The target was an MliC family protein from Paracoccaceae: MKRVAALMASGALASGAWAQEPATVPLDYQCENGARFALALDRQDDLIYGAILGRPVLLEHVISGSGARYAERDAADRGGRYELWMKGDEAMLNWTTGEDSLTLLSGCRIVE

The starting design was an 88-residue minibinder: RKVSKRKSQEIELLDKDGKKVYKAMVFLIIFKKSDDTYNLSVALFAKKKMKKKTFPDLTEEEAEERMENPDSEEYMEIYQDLFDEIEQ

The predicted pose of the binder on its target:
């Protein structure tokens, strides 16, 4: 684990003249069984970042006929991929292996 | 544009005295724009907040070299920005 110290000595002096990054959308979900997880949608790159069960998750947009689907592209050594399916104000979190899909969490809604 | 390469890792954000520690995830994503042109996006996620910085118009070698060095001073602005936002 790398440790990165914040540079607090000079305060928050911004050095860049670059354009501001587009807004990101927090996705702080609470699901029917009480489980909770938080992600962030990056509208500019159409990606979702975050952590599930303490592990980093990067989800890429997948063409869908209904709602919005974001899935991990790398299968990795975990044997499957997370997929977030969002429709209306509800989402579900799936684990996909090949052609099979297992719903891990359902009835997930943004809290606030 | 198309995601060409991706990397993530866990880091700790520390204040100057090391008394406050925030666990964060760093995502580094290389997007191919054309045959010779790439962008590197660095996204930092902690405490339900995210900050992103994009390094545009890199060669493949420049993008990969930056991806391998998440400690570089080029990233310190985004690390500081997230730390400051968490502290608000």
């Amino acid at each position: 684990m790398k440790r990165v110290a914040a540079l607090m000595a000079s305060g928050a002096l911004a050095s860049g003249a670059w354009a501001q990054e587009p807004a990101t959308v927090p996705l702080d979900y609470q699901c029917e069984n009480g489980a909770r997880f938080a992600l962030a949608l990056d509208r500019q790159d159409d990606l979702i970042y975050g952590a599930i069960l303490g592990r980093p998750v990067l989800l890429e947009h997948v063409i869908s006929g209904s709602g919005a689907r974001y899935a991990e592209r790398d299968a990795a050594d975990r044997g499957g991929r997370y997929e977030l399916w969002m429709k209306g104000d509800e989402a579900m979190l799936n684990w996909t292996t090949g052609e099979d899909s297992l719903t891990l969490l359902s009835g997930c809604r943004i809290v606030e | 544009r198309k995601v060409s390469k991706r990397k993530s890792q866990e880091i700790e954000l520390l204040d100057k005295d090391g008394k406050k520690v925030y666990k964060a995830m760093v995502f580094l994503i290389i997007f191919k724009k054309s045959d010779d042109t790439y962008n590197l996006s660095v996204a930092l996620f902690a405490k339900k907040k995210m900050k992103k910085k994009t390094f545009p118009d890199l060669t493949e070698e420049e993008a990969e070299e930056r991806m391998e060095n998440p400690d570089s001073e080029e990233y310190m602005e985004i690390y500081q920005d997230l730390f400051d936002e968490i502290e608000q």

The site lay mainly on target strands, where A40, L47, Y49, A51, P56 and L58 offered nonpolar surface, bordered by acidic D42, D45, E60 and D74. All structures and binding effects here are computed predictions, with no experimental measurement behind them. Each candidate was made from, and compared with, the best design so far, called the reference. Mutations always refer to the binder.

The first candidate, K48A, left the score essentially unchanged. In a binder loop, K48 had formed a salt bridge with target D28 while lying near the like charge of target R36. Alanine only grazed the target, and losing an attraction together with a repulsion may have evened out.

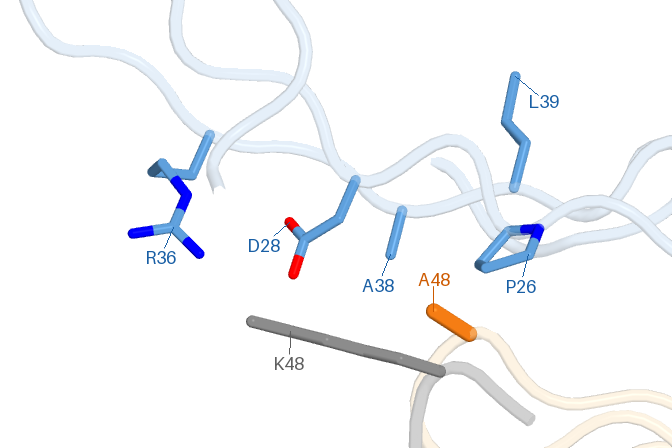
K48A is shown near target D28 and R36, with the old side chain gray, the new one orange and target residues blue. The close-ups each come from a single predicted structure, whose polar contacts are dashed; the text counts only contacts that most of the models share.

Q9F, F31H and Y79S together were neutral by the calculation. On the binder's second strand, F31 had rested against target D45 and L47, whereas the more polar histidine kept only D45. Neither of the other new residues held a steady contact. The pose shifted and binder V3 reached target L47 and R73, possibly offsetting the loss.

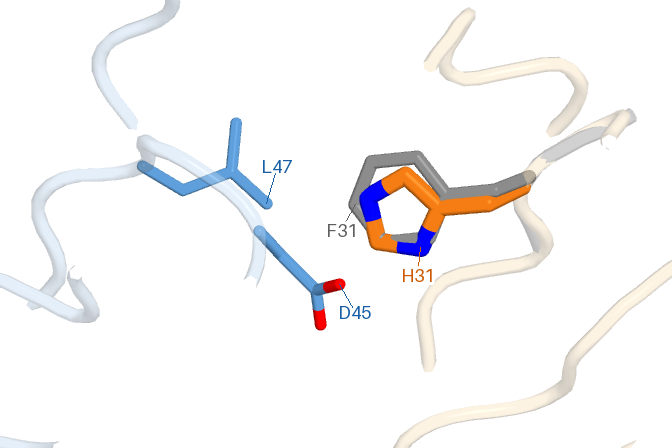
F31H is shown beside target D45 and L47, with the old binder laid onto the new pose.

The pair K16F and T54Y was strongly disfavored by the calculation. No reliable binding arrangement emerged. Binder K16, in a loop, had only brushed target M8, and T54, on the fourth strand, had no steady partner, so the old contacts did not explain the result.

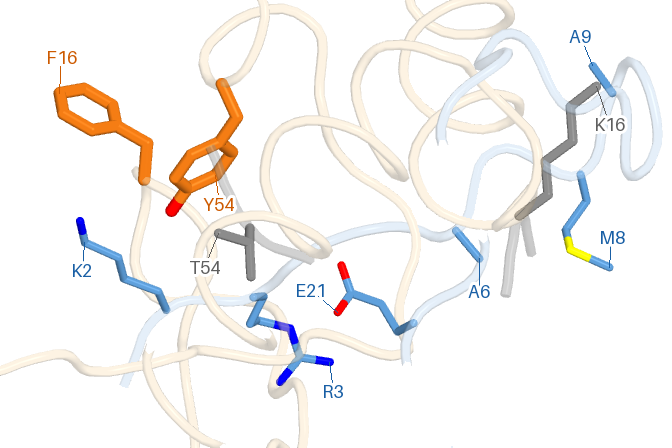
K16F and T54Y are shown near target K2, R3, M8 and E21, with the variant laid onto the earlier pose.

Combining V3I, K48A and M50F was expected to help, and this became the reference. Binder I3 lay against target E60 as valine had, while A48 gave up the salt bridge to target D28. On the fourth strand, F50 kept methionine's contacts with target T24, A40 and Y49 but not D42. A rigid aromatic ring may suit that patch. Since K48A alone had been neutral, the other two mutations were likelier contributors, though neither was isolated.

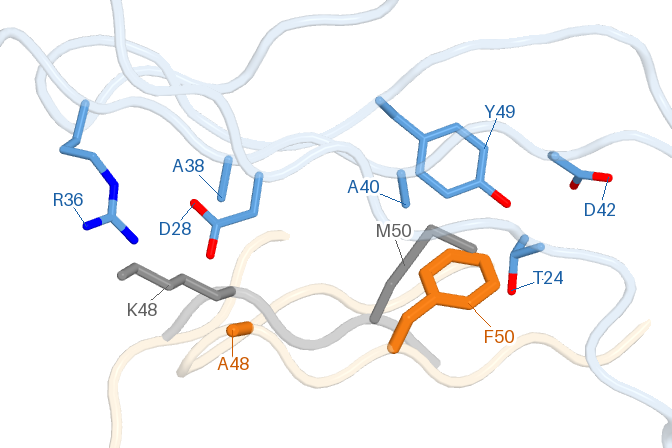
M50F and K48A are shown with target T24, D28, R36, A40 and Y49.

A candidate carrying I3V and D71S was inferior by the score. Valine still touched target E60, but serine lost the contact that binder loop residue D71 had made with target V4. Either change could have been responsible, and new contacts elsewhere with target D45 and L47 did not compensate.

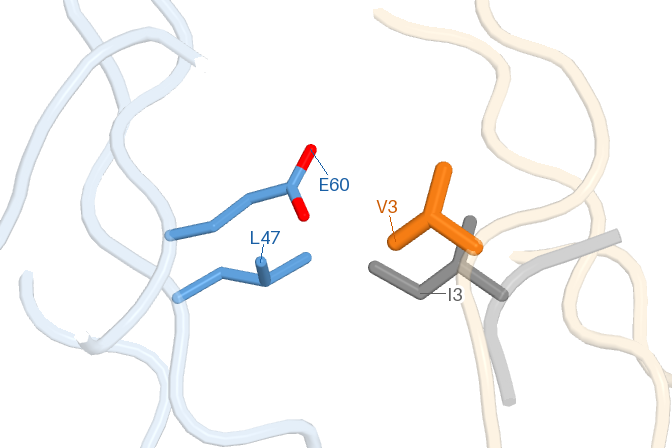
I3V is shown beside target L47 and E60.

E10W with K52N was expected to hurt greatly, and the complex could not be modelled with confidence. Binder E10 had merely skimmed the target's N-terminus, but K52, on the fourth strand, had formed salt bridges with target D42 and D45. Neutral asparagine cannot replace that charge pairing, a plausible cause, although the bulky tryptophan may also have mattered.

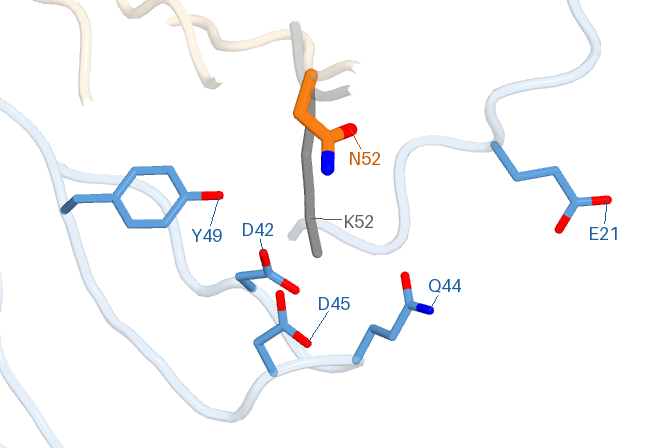
K52N is shown near target D42, Q44 and D45, with the variant laid onto the earlier pose.

The calculation strongly disfavored L13F, F27K and A43S, finding no dependable pose. Binder F27, on the second strand, had covered target Y49, G50, P56, V57 and L58. Placing a charge on this largely nonpolar surface was probably costly. However, binder L13 had touched target M8 and binder A43 target Y49, so all three mutations disturbed contacts.

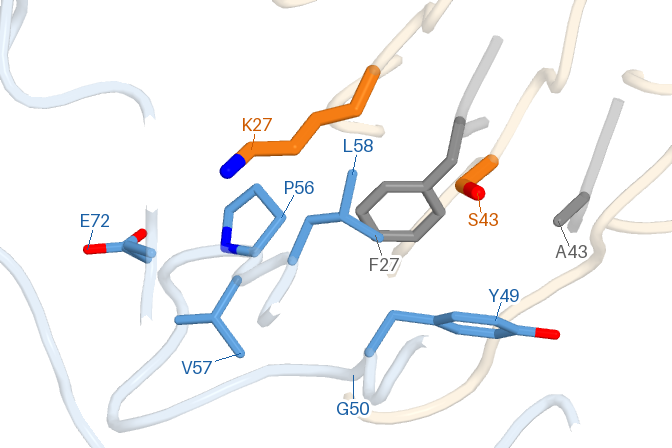
F27K and A43S are shown with target Y49, G50, P56, V57 and L58.

S8A alone was far superior by the score and became the reference. Both side chains, on the binder's first strand, sat against target P56. A proline ring offers a serine hydroxyl no hydrogen-bond partner, so a plain methyl group probably fitted better. The pose also shifted: binder I3 gained target L47, M25 gained target G54, and F45 gained target Y49. Meanwhile, binder I11 and E12 lost contacts with target R3 and V4, suggesting that those were dispensable.

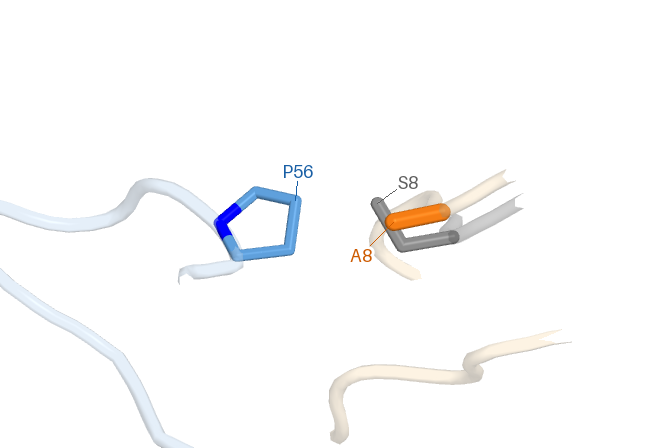
S8A is shown beside target P56.

E10Q and F45V together were far inferior by the score. Binder F45, on the third strand, had spanned target L39, A40, Y49, G50 and A51, while the smaller valine reached only Y49. Binder R6 also lost its salt bridges to target E60 and D74. Because position 10 had made only a glancing contact, the missing ring was the likelier cause.

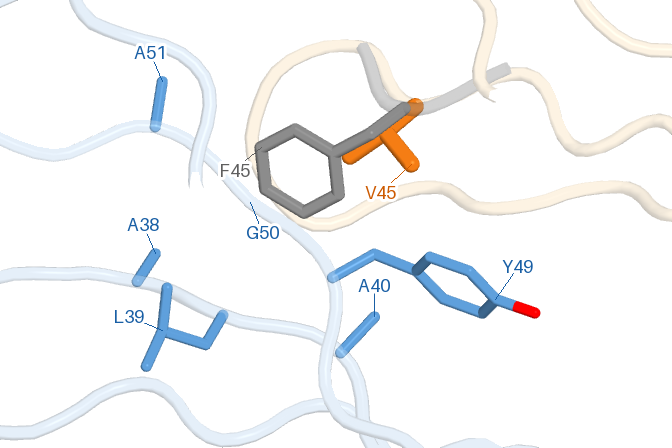
F45V is shown with target L39, A40, Y49, G50 and A51.

Changing F27M and F31V at once was heavily disfavored by the calculation, leaving no trustworthy pose. Binder F27 had lain across target Y49, P56, V57 and L58, and F31 against target D45. Both replacements were hydrophobic, which suggested that ring size and shape mattered too, though the two effects could not be separated.

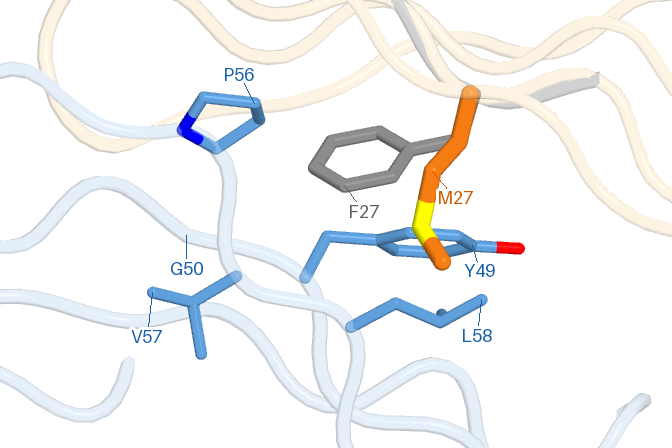
F27M is shown near target Y49, P56, V57 and L58, with the variant laid onto the earlier pose.

R1Q with M25Y was favored by the calculation, and both were carried into the new reference. At the binder's N-terminus, arginine had scarcely reached target D45, whereas glutamine hydrogen-bonded to its backbone. On the second strand, Y25 retained methionine's contacts with target A51, G54 and P56, dropping R55. The gain could have come from the hydrogen bond, a flat ring against small residues, or both.

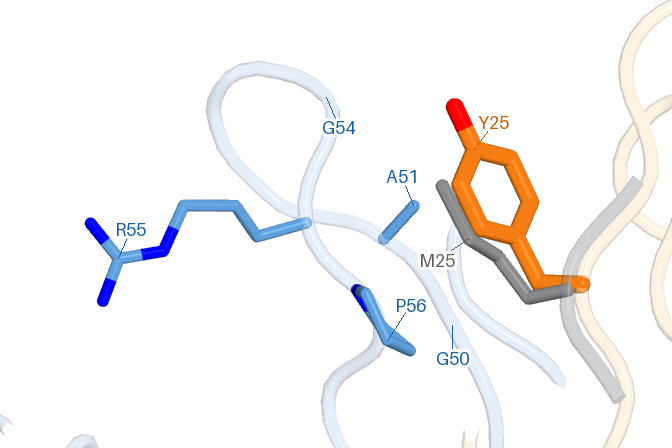
M25Y is shown with target A51, G54, R55 and P56.

S4V and I29V were expected to hurt. Binder position 4 had no steady contact either way, while shortening I29 on the second strand exchanged target L58 for L47. The pose moved, and binder I3 and F31 both lost target L47. Isoleucine's extra carbon may have helped seat the binder.

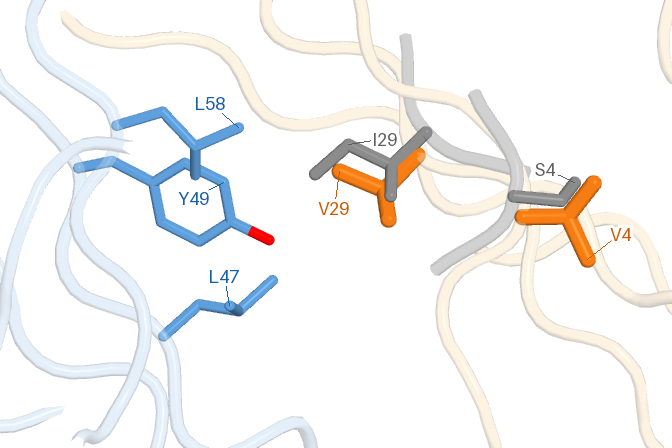
I29V and S4V are shown with target L47, Y49 and L58.

The score rated K47Q, K51V and F83L inferior to the reference. None of these binder positions steadily touched the target before or after. The pose shifted and binder F50 lost target D42, but the contacts gave no clear explanation.

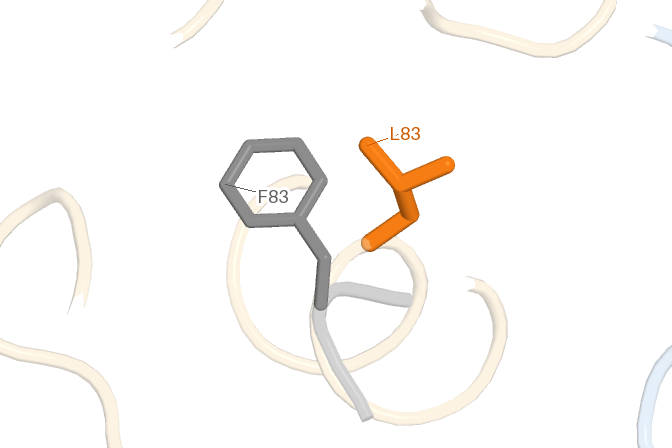
F83L is shown with the old binder laid onto the new pose and no target residue close enough to draw.

Together, I3W, R6H and I29F were strongly disfavored by the calculation. Binder W3 added target L58 and R73 to its contacts, and F29 traded target L58 for L47 and Y49. On the first strand, H6 kept target L58 but lost arginine's contact with target R73 and its salt bridges to E60 and D74. Histidine is shorter and mostly uncharged, so lost charge pairing may have outweighed the added packing.

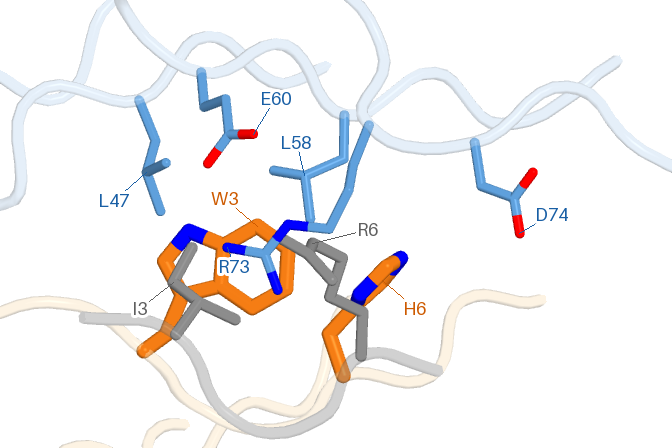
I3W and R6H are shown with target L47, L58, E60, R73 and D74.

D36G and E74V made no real difference to the score. These binder positions, in a loop and the second helix, had no steady target contact in either form, consistent with their tolerance.

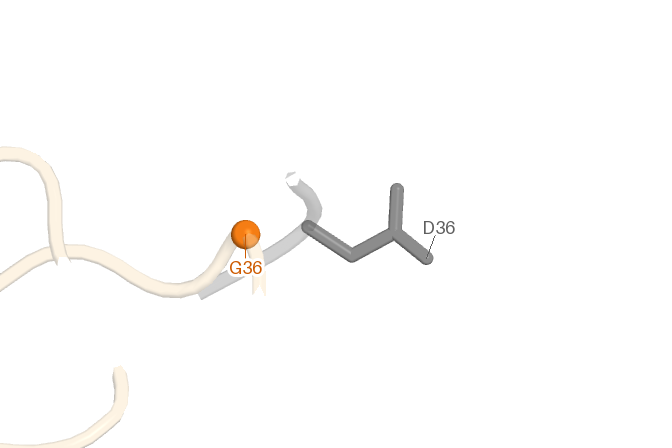
D36G is shown with no target residue close enough to draw.

On its own, K49L was expected to hurt. The lysine, on the binder's fourth strand, had only grazed target A40, and leucine made no lasting contact. As the pose shifted, binder F31 lost target L47, F45 lost target Y49, and F50 lost target D42. The effect was therefore probably indirect, through the seating of the strands.

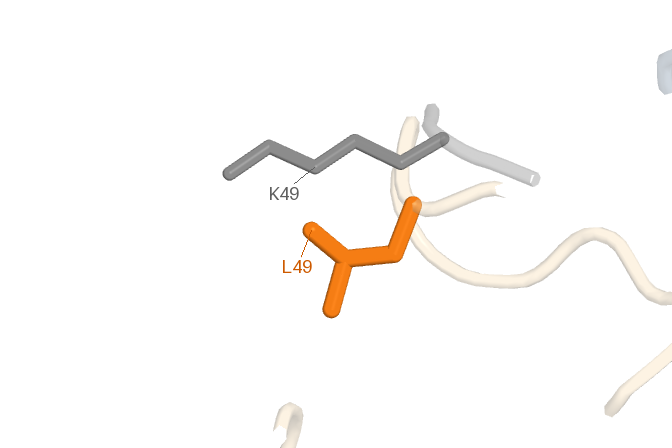
K49L is shown with the old binder laid onto the new pose and no target residue close enough to draw.

K23E with Q80R scored about level with the reference. Both altered charge, but neither binder position, on the second strand and second helix, engaged the target steadily.

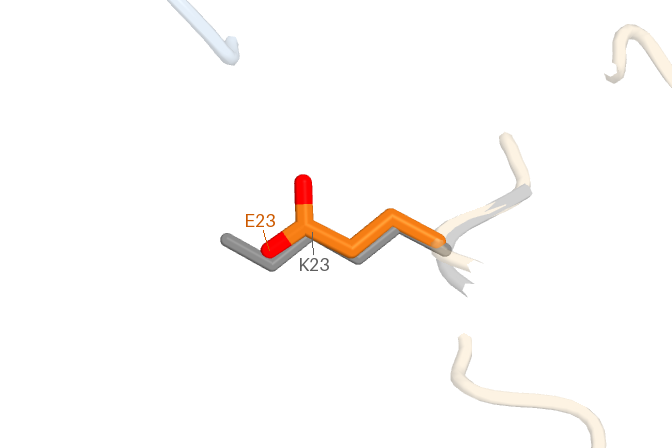
K23E is shown with no target residue close enough to draw.

The best design overall carried R1Q, V3I, S8A, M25Y, K48A and M50F. It was far superior to the start by the score, with a confidently predicted interface: QKISKRKAQEIELLDKDGKKVYKAYVFLIIFKKSDDTYNLSVALFAKAKFKKKTFPDLTEEEAEERMENPDSEEYMEIYQDLFDEIEQ

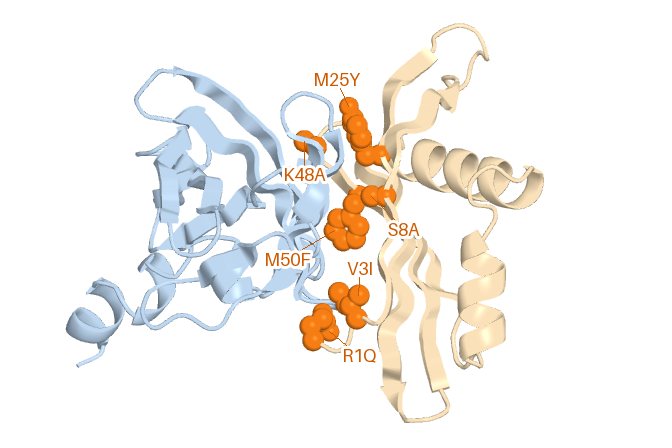
The final complex is shown with the target pale blue, the binder pale orange and side chains differing from the start as orange spheres.

The predictions favored an aromatic binder face, with F27 across target Y49, P56, V57 and L58, F45 over target L39, A40, Y49 and G50, F50 against target T24 and Y49, and Y25 beside target A51 and P56. Binder position 8 preferred alanine to serine against target P56, the clearest gain from a single mutation, while isoleucines at 3 and 29 met target L47 and L58. At the rim, the favored designs kept long, positive side chains, pairing binder R6 with target E60 and D74 and binder K52 with target D42 and D45, and binder Q1 added a hydrogen bond to that D45 backbone.

Although mostly drawn from combined mutations, the predictions argued against replacing the rings at binder positions 27 and 45 with smaller or charged side chains, and against removing the charges at 6 and 52. They also favored keeping binder K49, despite its minimal contact with the target.